# A helical minibinder against an Aromatoleum metallohydrolase

A tryptophan marks the binding site on this target, a D-Ala-D-Ala carboxypeptidase family metallohydrolase from Aromatoleum. The starting binder has 63 residues and two helices. All structures and binding outcomes here are computed, not measured.

Target sequence: MSRTKLTTHFSLEELLFSQEAARHCLDNIPGGSVQINLARLAETLERIRAAVGNRTVTVTSGYRSPALNQRIGGSRTSAHMDGRAADIVVRGMTALQVARAIQAAGIVLDQLIFEGSWVHVGIARVGERARGDVLTAKFGPAGVKYERGIVAA

Starting binder: MSKKKKLRAFYNRLDRFLNYFNAMQRMMKRDPDLSEEEKEDMMAMFMENFKRFMEYFKAFLKQ

Computed backbone of the complex, before any changes:
């Protein structure tokens, strides 16, 4: 059980965990502004949890330090580096169902991305207007491409 | 997209898929509230997602 609860169902440790950081002894400890964002993200994750019928929401990837992000090929502007994004799965639901449930609940996010096996959710920076981007990641030989909306196939 | 950008993008997707795999494995293995039926459903969903990822990987290799 987590020891540092940010909200009722989400802990700091859960949002910081990275198998890749552990494997390569990388420090994955956020600074103060990132921790503020992680608290904000946890509150958003609580709203998402309610939208999916209070089913367990598991964070598969949360905060990424700059070093970790670079190592895994992440974008220089990744919201994960700011503590503003999480990749999630929900017990008993497909990622498609999860993305649709979040959208139907009217939860305003900076990004909501259906990524096939998981859903990426991102919040805006403090003081910035959320973009409201809803996207689907499509796999191709040249990498991932993004389409507008939640598209099943 | 350059060969280097394609490789970095693929590695990023691989890392995120491995995180997904590990999360699903932990849930199936350690959640005492999961019924056997729920575990079967989760495994079926995982296998479908793994198949899709493997198709992506095969297509990437043919570049």
């Amino acid at each position: 059980m987590s020891r540092t609860k940010l909200t009722t169902h989400f802990s700091l440790e859960e949002l910081l965990f990275s198998q890749e950081a552990a494997r390569h002894c990388l420090d994955n400890i956020p600074g103060g502004s990132v921790q503020i964002n992680l608290a904000r993200l946890a509150e958003t994750l609580e709203r998402i949890r309610a939208a999916v019928g209070n089913r367990t929401v598991t964070v598969t990837s949360g905060y990424r330090s700059p070093a970790l992000n670079q190592r895994i090929g992440g974008s220089r502007t990744s919201a994960h580096m700011d503590g503003r994004a999480a990749d999630i799965v929900v017990r008993g639901m497909t990622a498609l169902q999860v993305a649709r449930a979040i959208q139907a609940a009217g939860i305003v996010l900076d990004q909501l991305i259906f990524e096939g096996s998981w859903v990426h959710v991102g919040i805006a920076r403090v003081g910035e207007r959320a973009r409201g981007d809803v996207l689907t990641a499509k796999f191709g030989p040249a990498g991932v491409k993004y389409e507008r909306g939640i598209v099943a196939a | 997209m350059s060969k280097k950008k394609k490789l970095r993008a693929f590695y990023n997707r691989l890392d995120r898929f491995l995180n997904y795999f590990n999360a699903m494995q932990r849930m199936m293995k350690r959640d005492p509230d999961l019924s056997e039926e729920e575990k079967e459903d989760m495994m079926a969903m995982f296998m479908e997602n793994f198949k899709r990822f493997m198709e992506y990987f095969k297509a990437f290799l043919k570049q």

The binder's first helix lays R13, R16, F17 and Y20 against that tryptophan, target W118. Its connecting loop meets target R91, and its second helix reaches target F139.

## N12->V and R16->K

In the first helix, N12 hydrogen-bonds to the backbone of target I72, while R16 touches target W118 and forms salt bridges with D87 and E115. After these substitutions, the binder is predicted to bind far more loosely, and neither is kept. V12 only grazes the target, while K16 retains both salt bridges. The lost hydrogen bonds or lysine's smaller charged group could be responsible.

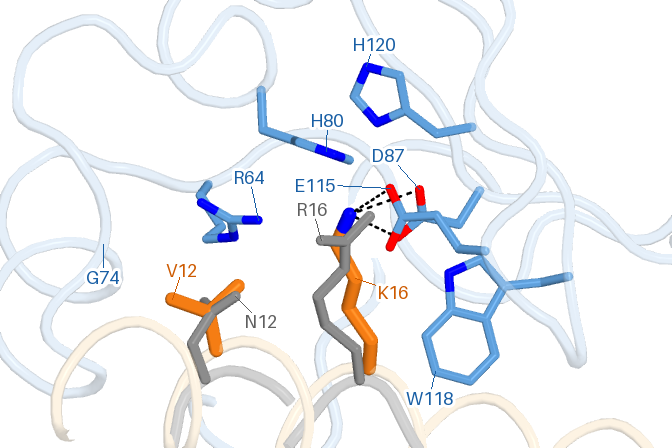
R16->K and N12->V near target R64, D87, E115 and W118, with old side chains gray, new ones orange and target residues blue. Each close-up shows one of several predicted models, with close polar atoms joined by dashes; the text counts only contacts that most of the models share.

## R8->K and M27->S

Toward opposite ends of the first helix, R8 touches target G73 and M27 rests on target R91. The variant is predicted to bind worse and is dropped. K8 still meets G73, but S27 leaves R91 and only brushes target T58. That lost packing may contribute, though neither substitution is isolated.

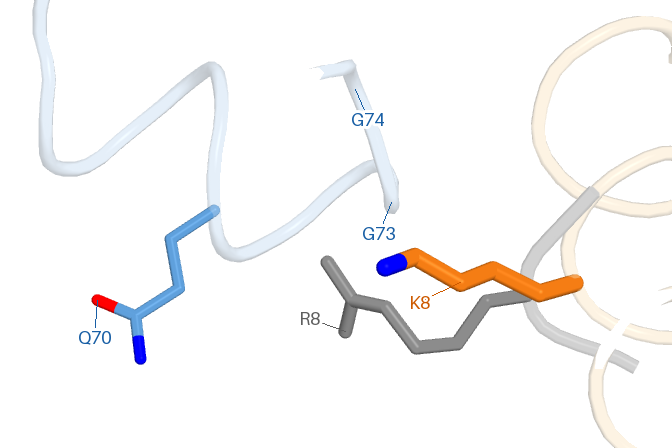
R8->K beside target Q70, G73 and G74.

## L34->D and Y56->E

Loop residue L34 lies against target R91, and second-helix Y56 against target F139. The result is a predicted loss in affinity, so both stay unchanged. D34 forms a salt bridge with R91, but binder D33 and E38 lose their bonds to it. E56 still touches F139, where a carboxylate is probably a poorer partner than a ring.

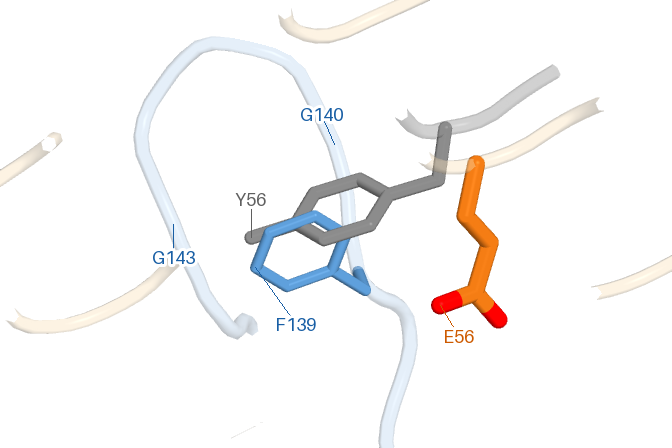
Y56->E beside target F139, G140 and G143.

## M45->R

M45, in the second helix, contacts target T94. With arginine here, the binder is expected to bind more loosely, so methionine stays. R45 also reaches T94, but presumably brings a charge to a spot with no acidic partner.

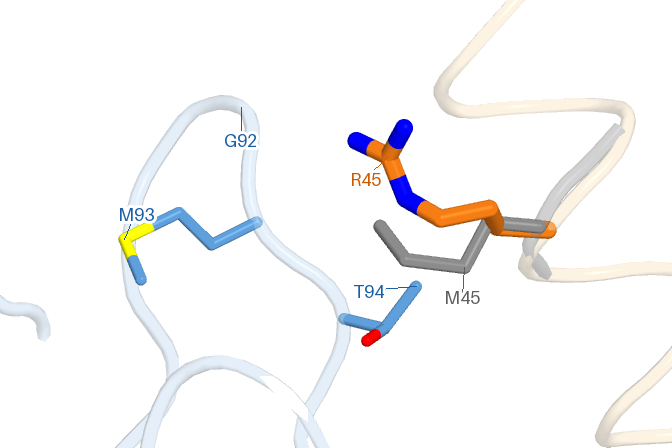
M45->R beside target G92, M93 and T94.

## N12->E and D33->E

N12 bonds to the backbone of target I72, and loop residue D33 makes a backbone hydrogen bond with target R91. This variant is expected to bind about as well and is not adopted. E12 gains a salt bridge with target R64, while E33 almost loses touch with R91. The effects may cancel, or both may be small.

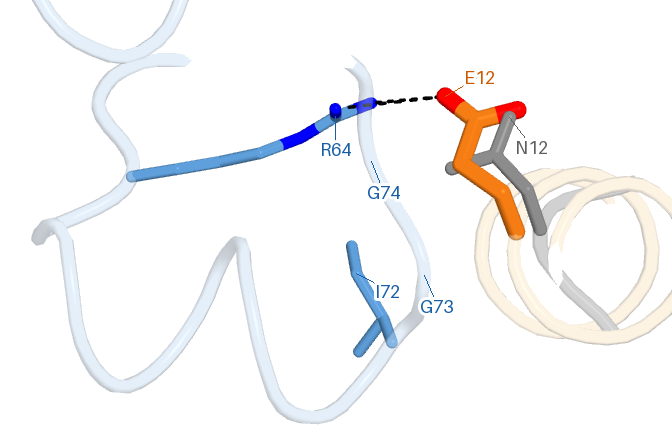
N12->E beside target R64, I72, G73 and G74.

## F17->H

Binder F17 packs against target W118. Histidine brings a computed loss in affinity and is discarded. It still touches W118, but a smaller, more polar ring probably covers the tryptophan less well.

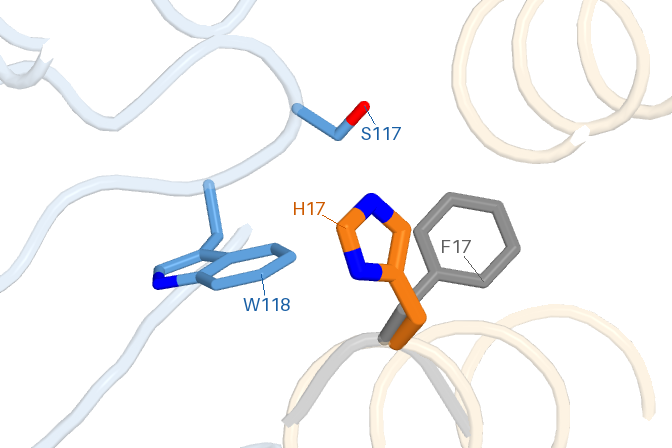
F17->H beside target S117 and W118.

## A9->F and N12->V

A9, early in the first helix, has no stable contact, while N12 bonds to target I72. With both replaced, the binder is predicted to bind more tightly, and this becomes the best design so far. F9 reaches target F139, G143 and V144, and V12 rests on I72. Covering that nonpolar patch is a plausible source of the gain. Since valine also appeared in the first variant, its effect may depend on the accompanying substitution.

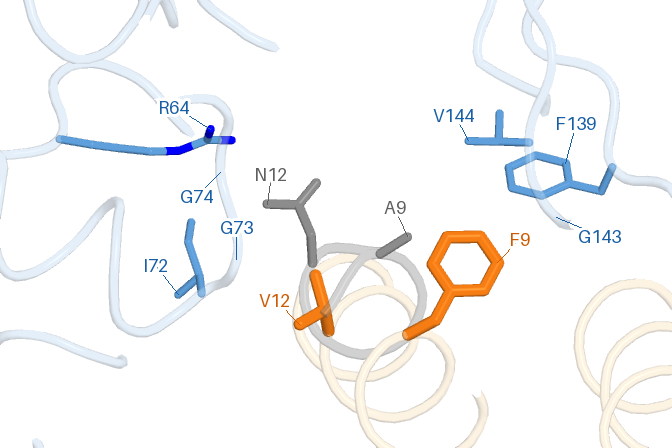
N12->V and A9->F near target I72, G73, F139, G143 and V144.

## V12->L

The newly adopted V12 contacts target I72. The leucine variant is predicted to bind far worse, so valine stays. L12 still touches I72, but binder R8 and D31 lose hydrogen bonds to target Q70 and T56. Leucine's shape may shift the helix, although the local contacts do not explain so large a drop.

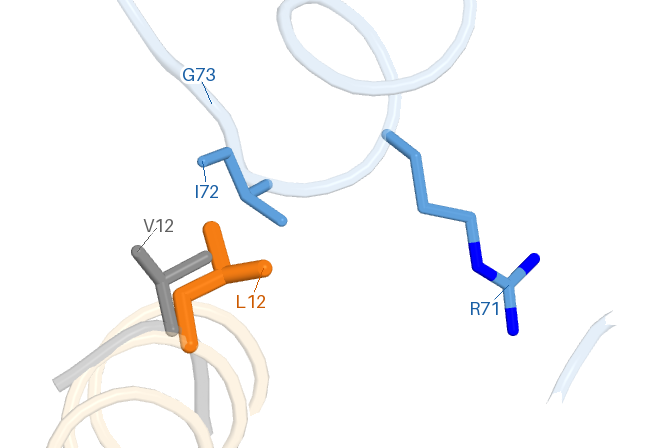
V12->L beside target R71, I72 and G73.

## D31->P

In the loop, D31 hydrogen-bonds to target T56 and forms a salt bridge with target R91. Proline gives a large predicted loss in affinity and is rejected. The binder can no longer be placed reliably. Proline can make neither side-chain interaction and may also distort the loop.

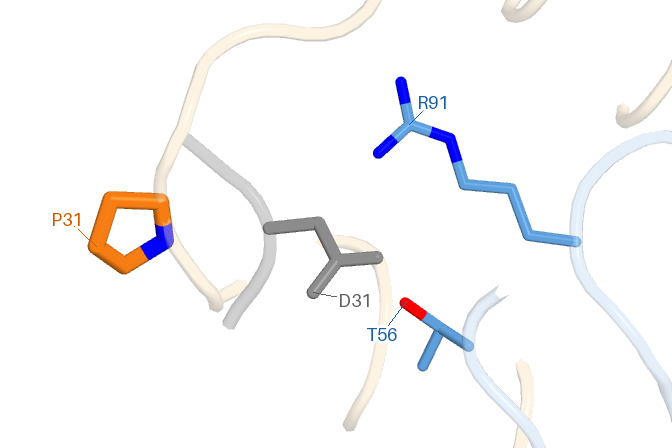
D31->P, laid onto the earlier design's pose, beside target T56 and R91.

## Y56->K

Y56 now lies against target F139 and G140, hydrogen-bonding to the latter's backbone. After the change to lysine, the modelled binding is looser, and tyrosine remains. K56 keeps only the F139 contact. Together with the earlier glutamate variant, this suggests that a ring suits the position better than either charge.

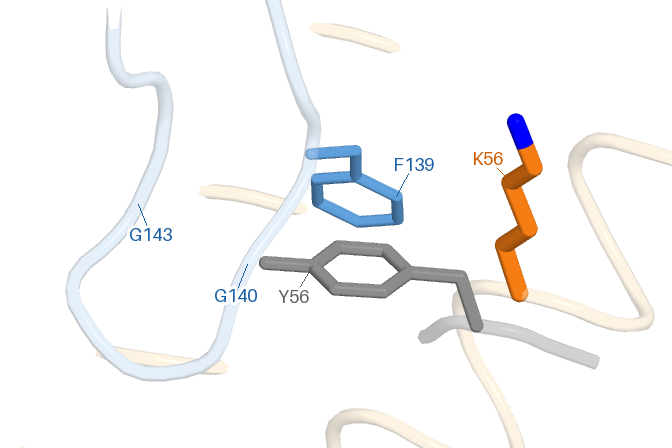
Y56->K beside target F139, G140 and G143.

## M27->A and E38->P

M27 touches target T56 and R91, and second-helix E38 forms a salt bridge with that arginine. The variant is predicted to bind far worse and is dropped. No dependable binding arrangement emerges. Alanine offers little to pack with, while proline removes a charge and may disrupt the helix; either could matter.

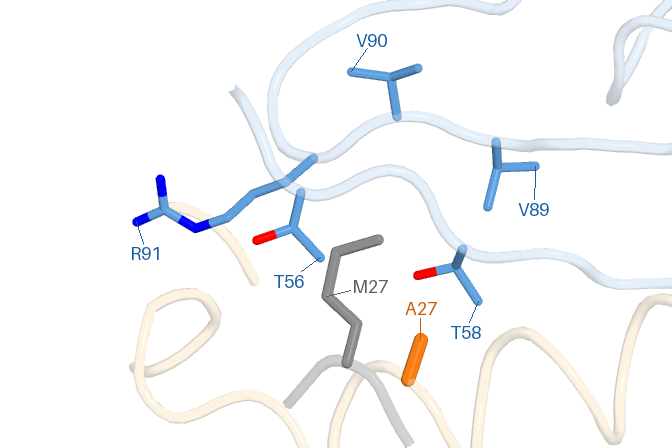
M27->A beside target T56, T58 and R91.

## R8->W and R26->V

In the first helix, R8 hydrogen-bonds to the backbone of target Q70, and R26 to that of target V59 while touching target F17. The outcome is a large computed loss in affinity, so both arginines stay. The binder's placement becomes uncertain, perhaps because neither replacement reproduces arginine's long, flexible reach to a backbone oxygen.

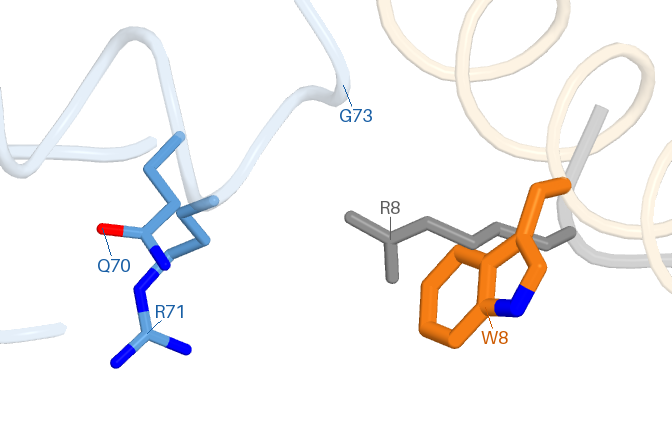
R8->W, laid onto the earlier design's pose, beside target Q70, R71 and G73.

## M1->A and A23->L

Terminal M1 only skims target A142, while first-helix A23 sits against target T60. With these substitutions, the binder is expected to bind far more loosely, and neither is kept. The model finds no convincing complex. Crowding by leucine seems the likelier cause, but it is not tested alone.

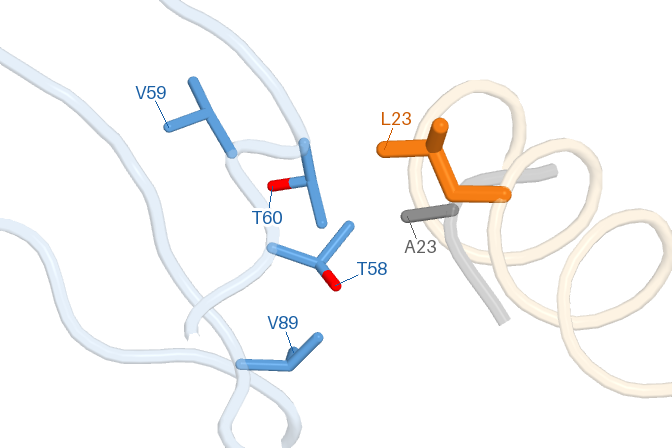
A23->L beside target T58, V59, T60 and V89.

## L34->I

L34 rests on target R91 from the loop. The isoleucine variant is predicted to bind better and becomes the best design so far. I34 keeps that contact, and distant binder R16 gains a hydrogen bond to the backbone of target I72. Branching nearer the backbone may settle the loop, though the contacts give no clear explanation.

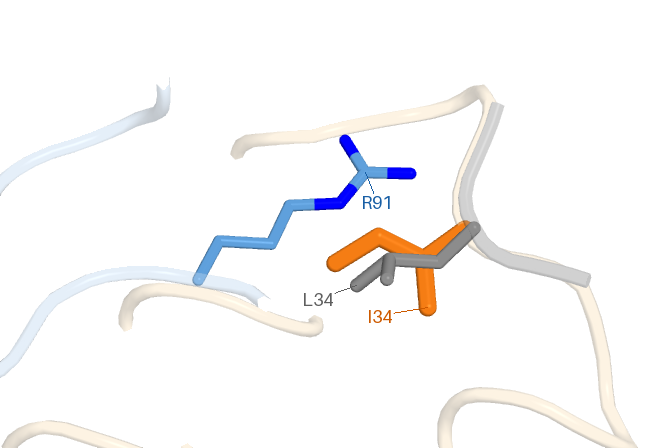
L34->I beside target R91.

## F17->Y and M27->D

Binder F17 touches target S117 and W118, and M27 touches target R91. The pair yields a predicted gain in affinity, and both are carried forward. Y17 keeps the ring contacts and adds a hydrogen bond to S117. D27 packs against target T56 and T58 and hydrogen-bonds to T58, despite the like charge of target E14 nearby. Either new bond could help.

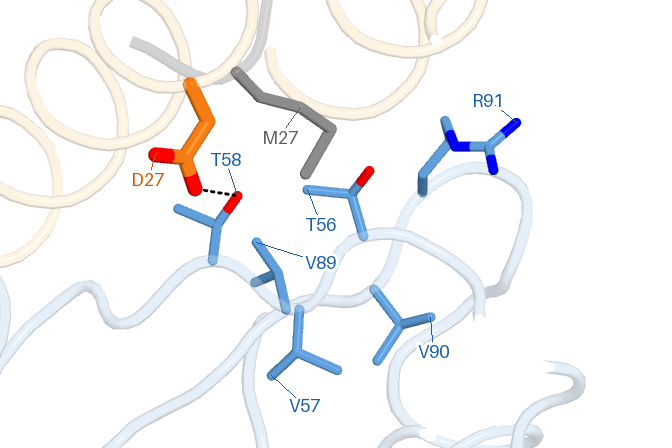
M27->D beside target T56, T58 and R91.

## D27->N

D27 contacts target T56 and T58, hydrogen-bonding to the latter. With asparagine, the binder is predicted to bind more loosely, so aspartate stays. N27 keeps the hydrogen bond but loses the packing, and the salt bridge from binder R26 to target E14 disappears. The carboxylate may help organize this polar cluster, outweighing any repulsion from E14.

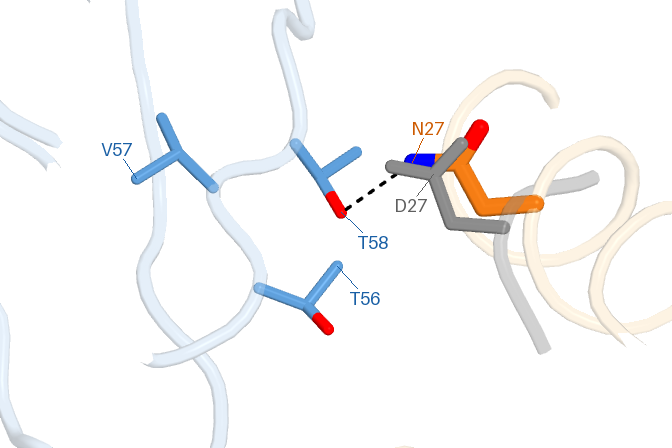
D27->N beside target T56, V57 and T58.

## N22->T and Q63->F

First-helix N22 touches target F17, and terminal Q63 hydrogen-bonds to the backbone of target P141. This variant is expected to bind about as well and is not adopted. T22 preserves its contact, while F63 makes no lasting one, suggesting that the terminal bond contributes little.

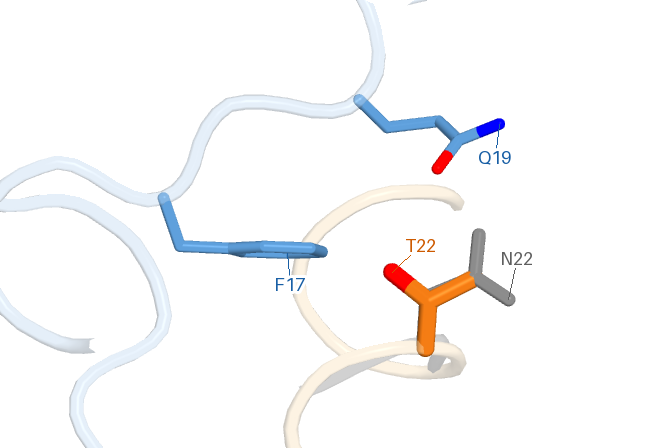
N22->T beside target F17 and Q19.

## What the target wants

The best design overall carries A9->F, N12->V, F17->Y, M27->D and L34->I. Its modelled interface is confident, and it is predicted to bind far better than the starting binder.

Final binder: MSKKKKLRFFYVRLDRYLNYFNAMQRDMKRDPDISEEEKEDMMAMFMENFKRFMEYFKAFLKQ

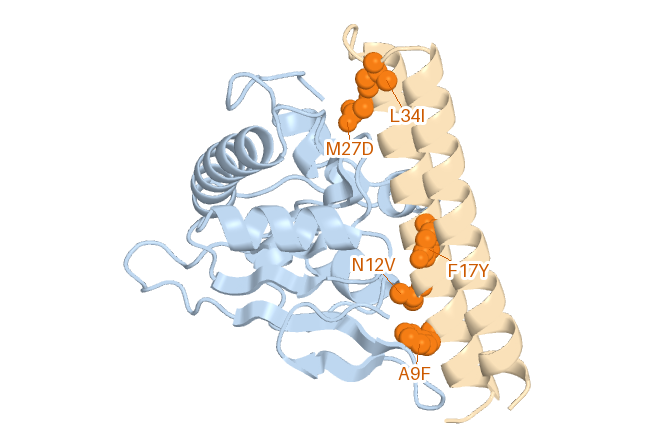
The final complex, with the target pale blue, the binder pale orange and side chains that differ from the start as orange spheres.

The predictions favor aromatic cover at two sites: binder Y17 and Y20 on target W118, and binder F9 and Y56 around target F139. Between them, the favored design has binder R13 paired with target E115, and keeps binder R16 against W118.

Along the first helix, they favor valine over leucine at binder position 12, beside target I72, and aspartate over asparagine at 27, beside target T58. Arginines at binder positions 8 and 26 and a small residue at 23 look worth keeping, though the evidence comes from paired substitutions. Around the loop, the preferred set is binder D31 bonded to target T56, with binder I34 and E38 against target R91.

The predictions argue against histidine at binder position 17, charges at 45 or 56, and proline at 31 and probably 38. An added salt bridge is not enough by itself: neither binder E12 nor D34 comes with a predicted gain.